# Mutating an antibody Fv against a putative Se/S carrier protein

The target was a putative Se/S carrier protein-like domain-containing protein from Bacillota.

Target sequence: MSSILAVFRSRAQTLDYVMRLKSNGINAAAVSTPREANVGCGLSAKIGTYDLARARNVLAYCNRSAFVGFFRVENNCGRTYVYPV

Starting Fv, with the heavy and light chains each numbered sequentially: VH: QVQLVESGGGVVQPGRSLRLSCAASGFTFSDYFMHWVRQAPGKGLEWVAVIILSNSLLYSVDSVKGRFTISRDNSKNTLFLQMNSLRAEDTAVYYCAKMDDEDGKSSALDVWGQGTTVTVSS VL: QSVLTQPPSVSAAPGQKVTISCSGSSSITDIDGFSWYQQLPGTAPKLLIYDNSKRPSGIPDRFSGSKSGTSTTLGITGLQTGDEADYYCGTLDLSTLAFVFGGGTKLTVL

Folding the sequences together gives this model.
Amino acid sequence: MSSILAVFRSRAQTLDYVMRLKSNGINAAAVSTPREANVGCGLSAKIGTYDLARARNVLAYCNRSAFVGFFRVENNCGRTYVYPV
Amino acid sequence: QVQLVESGGGVVQPGRSLRLSCAASGFTFSDYFMHWVRQAPGKGLEWVAVIILSNSLLYSVDSVKGRFTISRDNSKNTLFLQMNSLRAEDTAVYYCAKMDDEDGKSSALDVWGQGTTVTVSS
Amino acid sequence: QSVLTQPPSVSAAPGQKVTISCSGSSSITDIDGFSWYQQLPGTAPKLLIYDNSKRPSGIPDRFSGSKSGTSTTLGITGLQTGDEADYYCGTLDLSTLAFVFGGGTKLTVL
Repeated sequence: MSSILAVFRSRAQTLDYVMRLKSNGINAAAVSTPREANVGCGLSAKIGTYDLARARNVLAYCNRSAFVGFFRVENNCGRTYVYPV
Repeated sequence: QVQLVESGGGVVQPGRSLRLSCAASGFTFSDYFMHWVRQAPGKGLEWVAVIILSNSLLYSVDSVKGRFTISRDNSKNTLFLQMNSLRAEDTAVYYCAKMDDEDGKSSALDVWGQGTTVTVSS
Repeated sequence: QSVLTQPPSVSAAPGQKVTISCSGSSSITDIDGFSWYQQLPGTAPKLLIYDNSKRPSGIPDRFSGSKSGTSTTLGITGLQTGDEADYYCGTLDLSTLAFVFGGGTKLTVL
């Protein structure tokens, strides 16, 4: 139903973050950034909503110079909604 | 001008070690994933290893796991490949390559060094 | 066998067109676009095409790329003797971060 995206303006930082999340036992994947986000490099880190607090902690150890933010993504009635969190 | 220059190749006997270096200039080295790619005489390109933006996570082709270690020193703009327990099949030209990360572009190897030759023979 | 399959060789006369195929195996699913590399004899590879069809600055428009499913094709028109080289397709596996090359295609200009 909903998920969290970490959005960067860098594909390298996105992939770096995805791989670090995985190494910390967090289920993460690189996914296409929805158009509704209107930012980023076209690739985002997808994580579960339960993992957001842990994911914020992992980010502190990453290169985050191109980091835009965390966003909640909800799909409702065939539409995608994106909210900063 | 973006440039990569490999060094450290040579002729060694099986079982010995070599360390390759790749000096980078003309770009912010710490912002990019770096790769080693090799090419045996008369053969095609074979990816060897990648390092992410730090030394914390590395990935390599199965045939070199446990023997080769990729690393980087971001303060010196230098990529390394430590090659241990060398075998005849490791004989190749070794290239370092930069992976592109410009906005809106896919991940391609946009800059290559000239290569350094490693020959493993008895 | 490589997960990206290319014909080992192609040939054509100067001024003609040639295409080089690169067929991905069914196991390639999460990739970050296709790229093509030219390797002239005795030199390092050079990026020719990225993101399936885009050319870096300095690459003439007679080089083209396209994608269909898990496959990609390099097209070269107006062949010149200086185009005689080895050509490789490549892609990044987004799940493993392995970079995958095709086996390479030798182009001969007769």

Every structure and binding outcome here is a prediction, with no experimental measurement behind it.

## Mutant 1: light Leu97→Ala

The binder with light Leu97→Ala was predicted to underperform the baseline, which was the starting design. In CDR-L3, the leucine had rested against Leu15 and Met19 on a target helix. Alanine only grazed Met19, and nearby light Leu94 also lost its contact with target Leu15.

Heavy Ile52 picked up packing against target Asp16, but this apparently could not make up for the loss of hydrophobic contact. The mutation was dropped.

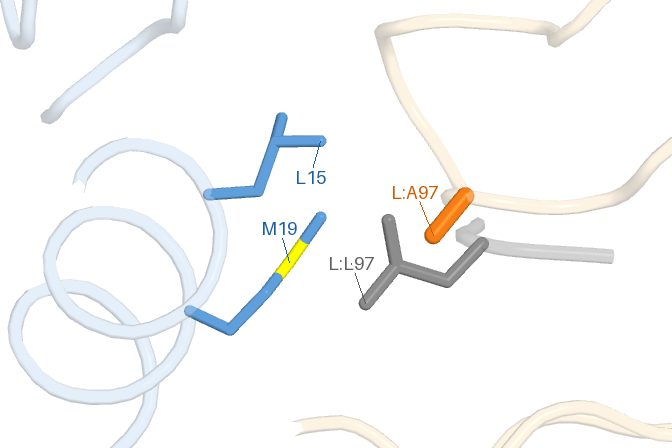
Light Leu97→Ala, with the old side chain in gray, the new one in orange, and target Leu15 and Met19 in blue. The close-ups each come from a single predicted structure, whose polar contacts are dashed; some don't hold up in repeat predictions, and the text doesn't count them.

## Mutant 2: heavy Asp101→Trp

For heavy Asp101→Trp, the prediction was that binding went down. This CDR-H3 aspartate had nestled against target Ser10, Arg11 and Ala12, hydrogen bonding to Ser10 and to the backbone of Arg11 and Ala12. Tryptophan lay against target Arg11, Ala12 and Leu15 but made none of those bonds.

A carboxylate suits the start of a helix, where backbone NH groups lack partners, and the bulky indole probably gave too little in exchange. The baseline was unchanged.

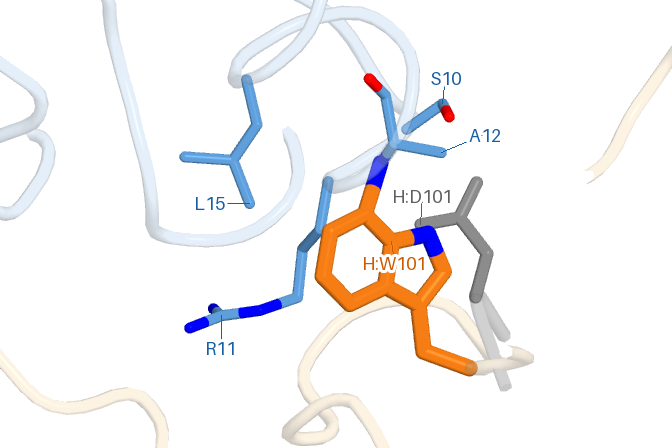
Heavy Asp101→Trp beside target Ser10, Arg11, Ala12 and Leu15.

## Mutant 3: heavy Ile52→Leu and heavy Asp101→Phe

Under heavy Ile52→Leu and Asp101→Phe, the computed affinity moved upward. In CDR-H2, Ile52 had only brushed target Asp16 and Arg20, whereas leucine settled against Asp16 and Met19. Its neighbor, heavy Leu53, gained a backbone hydrogen bond to target Asp16. Meanwhile, heavy Phe101 gave up the aspartate's hydrogen bonds without finding a lasting contact, and light Leu97 lost touch with target Leu15.

Leucine branches farther from the backbone than isoleucine, which may have let CDR-H2 fit the helix better, though neither mutation was tested alone. Both were carried into the new baseline.

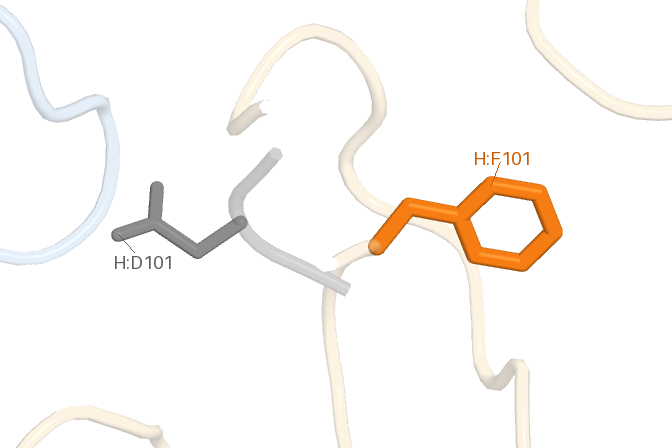
Heavy Asp101→Phe, with the old binder laid onto the new pose and no target residue near enough to draw.

## Mutant 4: heavy Tyr59→Trp

The binder was modified through heavy Tyr59→Trp, and its predicted affinity fell. Both rings at this CDR-H2 position leaned on target Met19, so the contacts did not explain the drop. Aromatic rings generally pair well with methionine, but the shape of tyrosine or its hydroxyl may have suited this spot better. Tyrosine stayed.

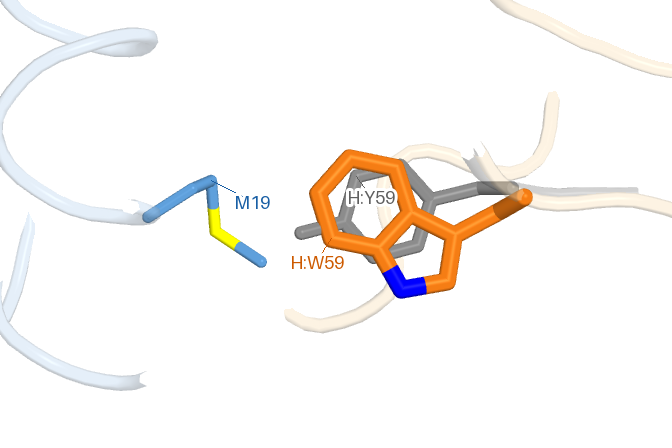
Heavy Tyr59→Trp next to target Met19.

## Mutant 5: heavy Gly104→Ala and light Leu92→Tyr

Adding heavy Gly104→Ala and light Leu92→Tyr was expected to leave binding about the same. Heavy position 104, in CDR-H3, skimmed target Arg11 both before and after, and light position 92, in CDR-L3, stayed just as marginal to target Leu15. The extra bulk produced no firmer contact at either site, and neither mutation was kept.

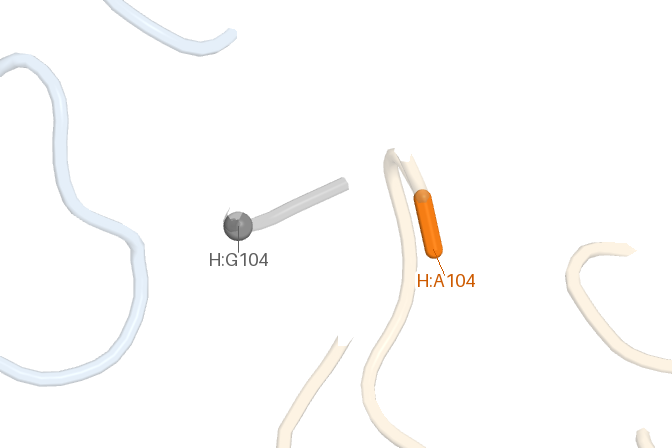
Heavy Gly104→Ala, with the old binder overlaid on the new pose and no target residue within drawing range.

## Mutant 6: heavy Asp31→Tyr and heavy Lys105→Tyr

The binder with heavy Asp31→Tyr and Lys105→Tyr roughly matched the baseline in predicted binding. In CDR-H1, Tyr31 remained at the fringe of target Ala12 and Asn63, as the aspartate had been. In CDR-H3, Lys105 had made only glancing contact with target Arg11, while tyrosine formed a backbone hydrogen bond to it and packed against target Cys41.

The lysine had made such a bond in the starting design, so tyrosine was not required for it. The added contacts brought no clear benefit, and both mutations were left behind.

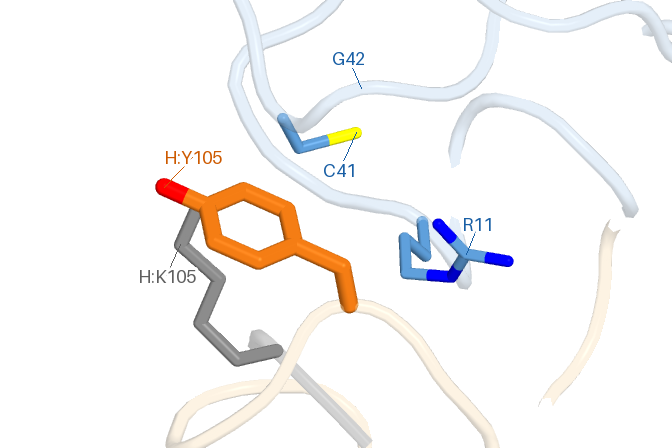
Heavy Lys105→Tyr with target Arg11, Cys41 and Gly42.

## Mutant 7: light Asp32→Phe

The call for light Asp32→Phe was that modelled binding stayed essentially flat. The CDR-L1 aspartate had formed a salt bridge with target Arg11, and phenylalanine instead lay against target Leu15. A charge pair was thus traded for a hydrophobic contact, plausibly of similar worth. The baseline retained its aspartate.

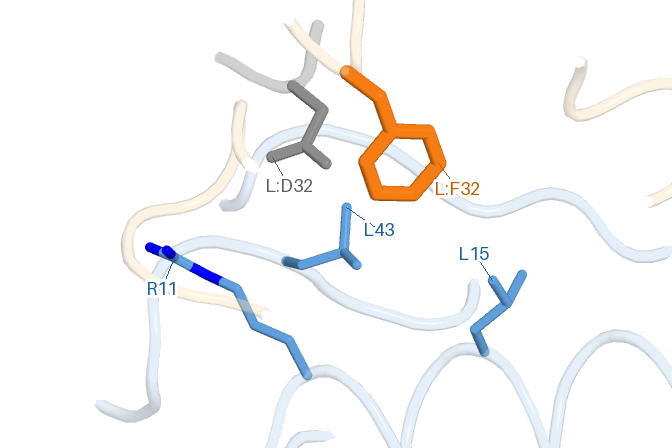
Light Asp32→Phe among target Arg11, Leu15 and Leu43.

## Mutant 8: heavy Gly104→Asp

Under heavy Gly104→Asp, the predicted affinity hardly moved. Where glycine had just reached target Arg11, aspartate made a backbone hydrogen bond to it. An acid near an arginine might be expected to form a salt bridge, but none appeared. Together with the alanine in mutant 5, this suggested a tolerant position with little to offer, and glycine remained.

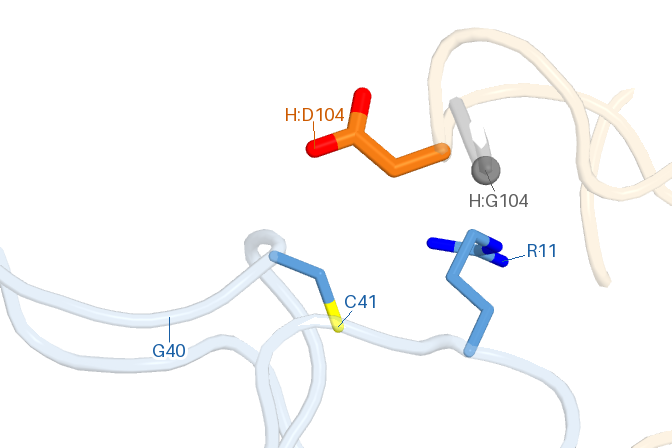
Heavy Gly104→Asp near target Arg11, Gly40 and Cys41.

## Mutant 9: heavy Ser54→Pro and heavy Ser56→His

Heavy Ser54→Pro and Ser56→His went in together, and the computed affinity fell sharply. Each of these CDR-H2 serines had hydrogen bonded to target Arg20. Proline held no stable contact, and histidine scarcely reached the arginine. The damage spread along the loop, as heavy Leu52 lost its packing against target Asp16 and heavy Leu53 lost target Gln13.

Small hydroxyl side chains can accept hydrogen bonds from arginine at close quarters. Proline has no hydroxyl and restricts the backbone, while histidine needs more room, so the pair probably disturbed the loop's fit as well as its bonding. The blame could not be divided between them, and both were discarded.

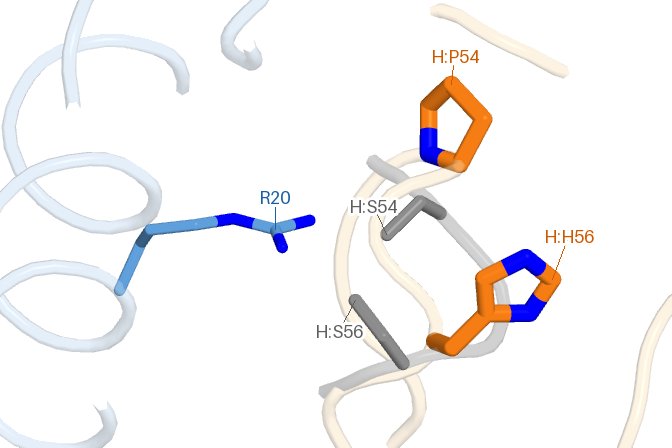
Heavy Ser54→Pro and Ser56→His beside target Arg20.

## Mutant 10: heavy Leu52→Ile and heavy Asn55→Ser

Adding heavy Leu52→Ile and Asn55→Ser was predicted to make binding weaker. The restored isoleucine still met target Asp16 but no longer packed against Met19. Heavy Leu53 lost its backbone hydrogen bond to target Asp16, and heavy Ser56 lost its bond to target Arg20.

This partly mirrored mutant 3 and supported the idea that leucine helped seat CDR-H2. However, heavy position 55 could have influenced the loop's shape, even though neither residue there engaged the target. The baseline stood.

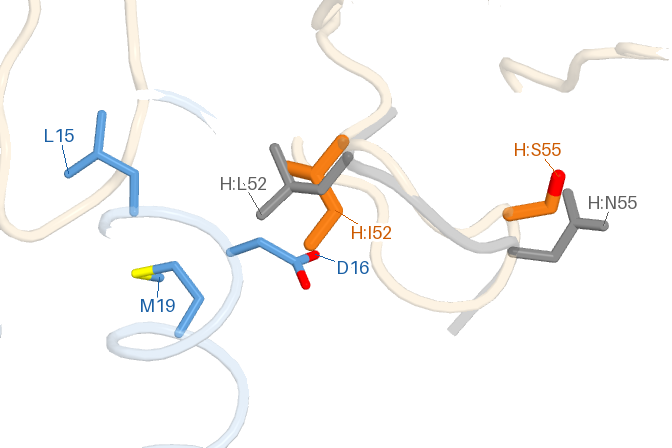
Heavy Leu52→Ile and Asn55→Ser with target Leu15, Asp16 and Met19.

## Mutant 11: heavy Tyr59→Phe and heavy Asp100→Pro

The binder with heavy Tyr59→Phe and Asp100→Pro fell short of the baseline in predicted binding. Phenylalanine preserved the contact with target Met19. In CDR-H3, proline gained packing against target Ala12, where the aspartate had had no regular partner.

These contacts did not account for the decline. The missing tyrosine hydroxyl would fit with mutant 4, but a stiffened CDR-H3 or the lost charge was also possible. Neither mutation went forward.

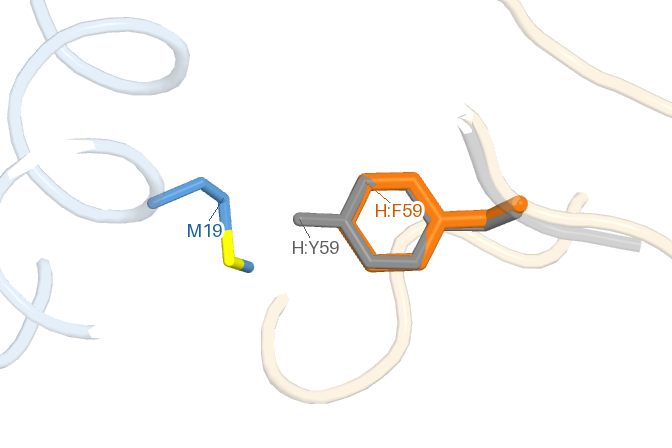
Heavy Tyr59→Phe next to target Met19.

## Mutant 12: heavy Ser107→Trp and light Ile31→Arg

For heavy Ser107→Trp and light Ile31→Arg, predicted binding came out about level. The CDR-H3 serine had only grazed target Arg11, while tryptophan spread across Arg11 and Leu15. Light position 31, in CDR-L1, made no consistent contact as either residue.

The new packing may have been offset by the cost of accommodating a large ring, or by the arginine. Both mutations were set aside.

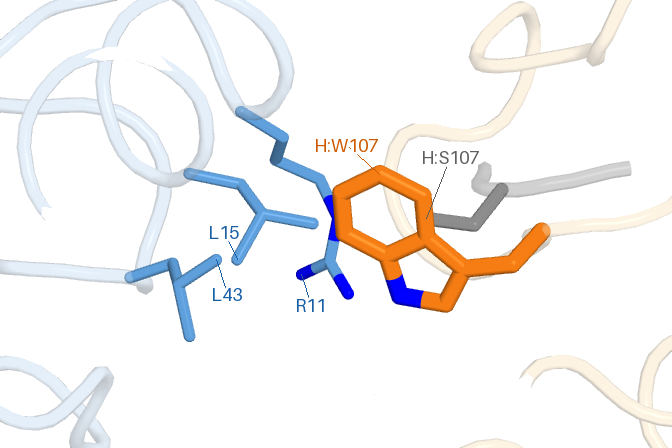
Heavy Ser107→Trp with target Arg11, Leu15 and Leu43.

## Mutant 13: light Leu97→Ala

Under light Leu97→Ala, now made on the baseline from mutant 3, the modelled affinity moved upward. Here the leucine had packed only against target Met19, and alanine maintained that contact. Light Leu94 again lost target Leu15.

The same mutation had hurt in mutant 1, where it cost position 97 its packing against both target Leu15 and Met19. With the heavy-chain changes in place, the long side chain seemingly had less to contribute, and trimming it may have eased the fit. The contacts showed why the penalty could vanish, but not where the gain came from. Light Ala97 joined the baseline.

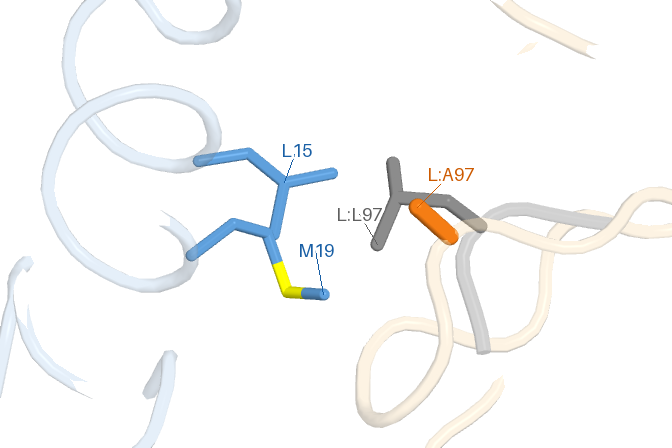
Light Leu97→Ala beside target Leu15 and Met19.

## Mutant 14: heavy Asn55→Pro and heavy Asp103→Gly

The binder was altered through heavy Asn55→Pro and Asp103→Gly, and its predicted affinity rose. Neither position held on to the target before or after. The change appeared instead at heavy Ser54, which gained both backbone and side-chain hydrogen bonding to target Asp16.

Proline may have fixed the CDR-H2 turn in a shape that presented the neighboring serine to the helix. Glycine could also have helped by relaxing CDR-H3 or removing a charge, so the credit belonged to the pair. Both were kept.

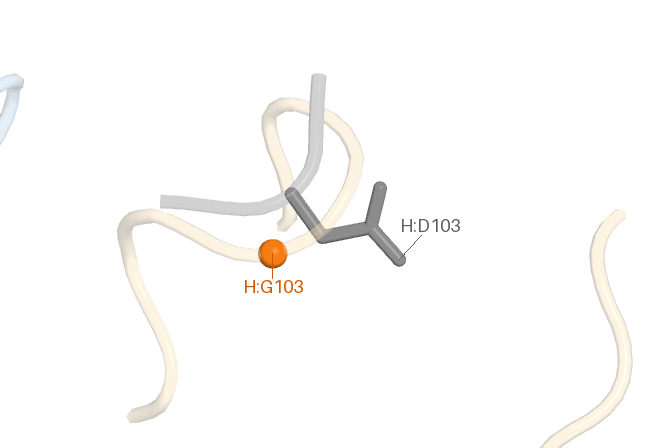
Heavy Asp103→Gly, with no target residue close enough to show.

## Mutant 15: light Pro56→Ala

Adding light Pro56→Ala was expected to make binding little different. This CDR-L2 position had no sustained contact with the target as either proline or alanine, so any added backbone freedom probably mattered little to the interface. Proline was retained.

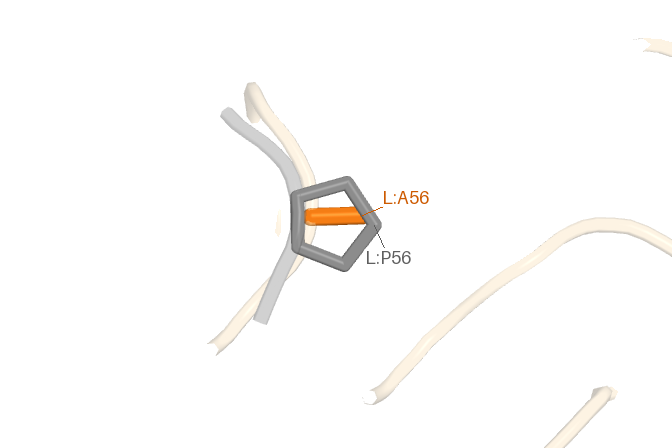
Light Pro56→Ala, with no target residue near enough to appear.

## The final design

The best design overall was mutant 14: VH: QVQLVESGGGVVQPGRSLRLSCAASGFTFSDYFMHWVRQAPGKGLEWVAVILLSPSLLYSVDSVKGRFTISRDNSKNTLFLQMNSLRAEDTAVYYCAKMDFEGGKSSALDVWGQGTTVTVSS VL: QSVLTQPPSVSAAPGQKVTISCSGSSSITDIDGFSWYQQLPGTAPKLLIYDNSKRPSGIPDRFSGSKSGTSTTLGITGLQTGDEADYYCGTLDLSTAAFVFGGGTKLTVL

It carried heavy Ile52→Leu, Asn55→Pro, Asp101→Phe and Asp103→Gly, plus light Leu97→Ala. It was predicted to bind far better than the starting Fv, and its interface was modelled with confidence. In this final model, heavy Phe101 lay against target Arg11, Ala12 and Leu15, although it had lacked a stable contact when introduced. Light Ser95 also made a backbone hydrogen bond to target Lys22.

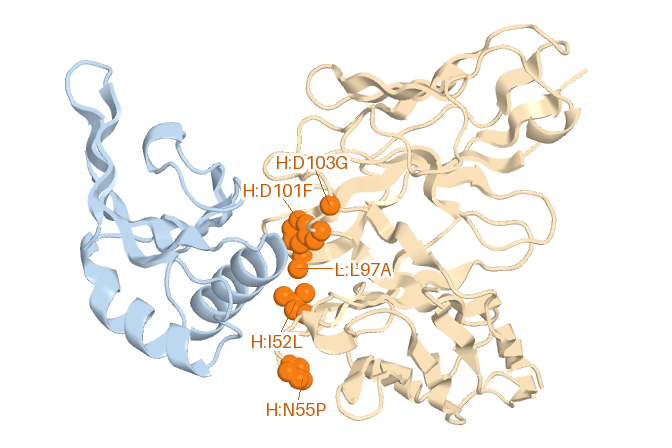
The whole final complex, with the target in pale blue, the binder in pale orange and the side chains that differ from the start as orange spheres.

## What this target wants from a binder

The predictions favored a binder that covered the target helix from Arg11 to Lys22, with CDR-H2 carrying much of the interface. That loop did best with leucines at heavy 52, 53 and 57 packed around target Asp16, and with small hydroxyl side chains at heavy 54 and 56 bonding to target Arg20. Heavy Ser54 also bonded to target Asp16 once proline at heavy 55 and glycine at heavy 103 were present.

Target Met19 was best served by tyrosine at heavy 59 and, after the changes at heavy 52 and 101, a small alanine at light 97. Phenylalanines at heavy 33 and 101 covered target Ala12 and Leu15. Light 32 could either pair an acid with target Arg11 or lay a ring against target Leu15.

The predictions argued against replacing the CDR-H2 serines with proline and histidine together, placing tryptophan at heavy 59 or 101, and shortening light 97 while it still reached target Leu15. Extra bulk at the margins of the interface brought no clear gain, even where it added contacts.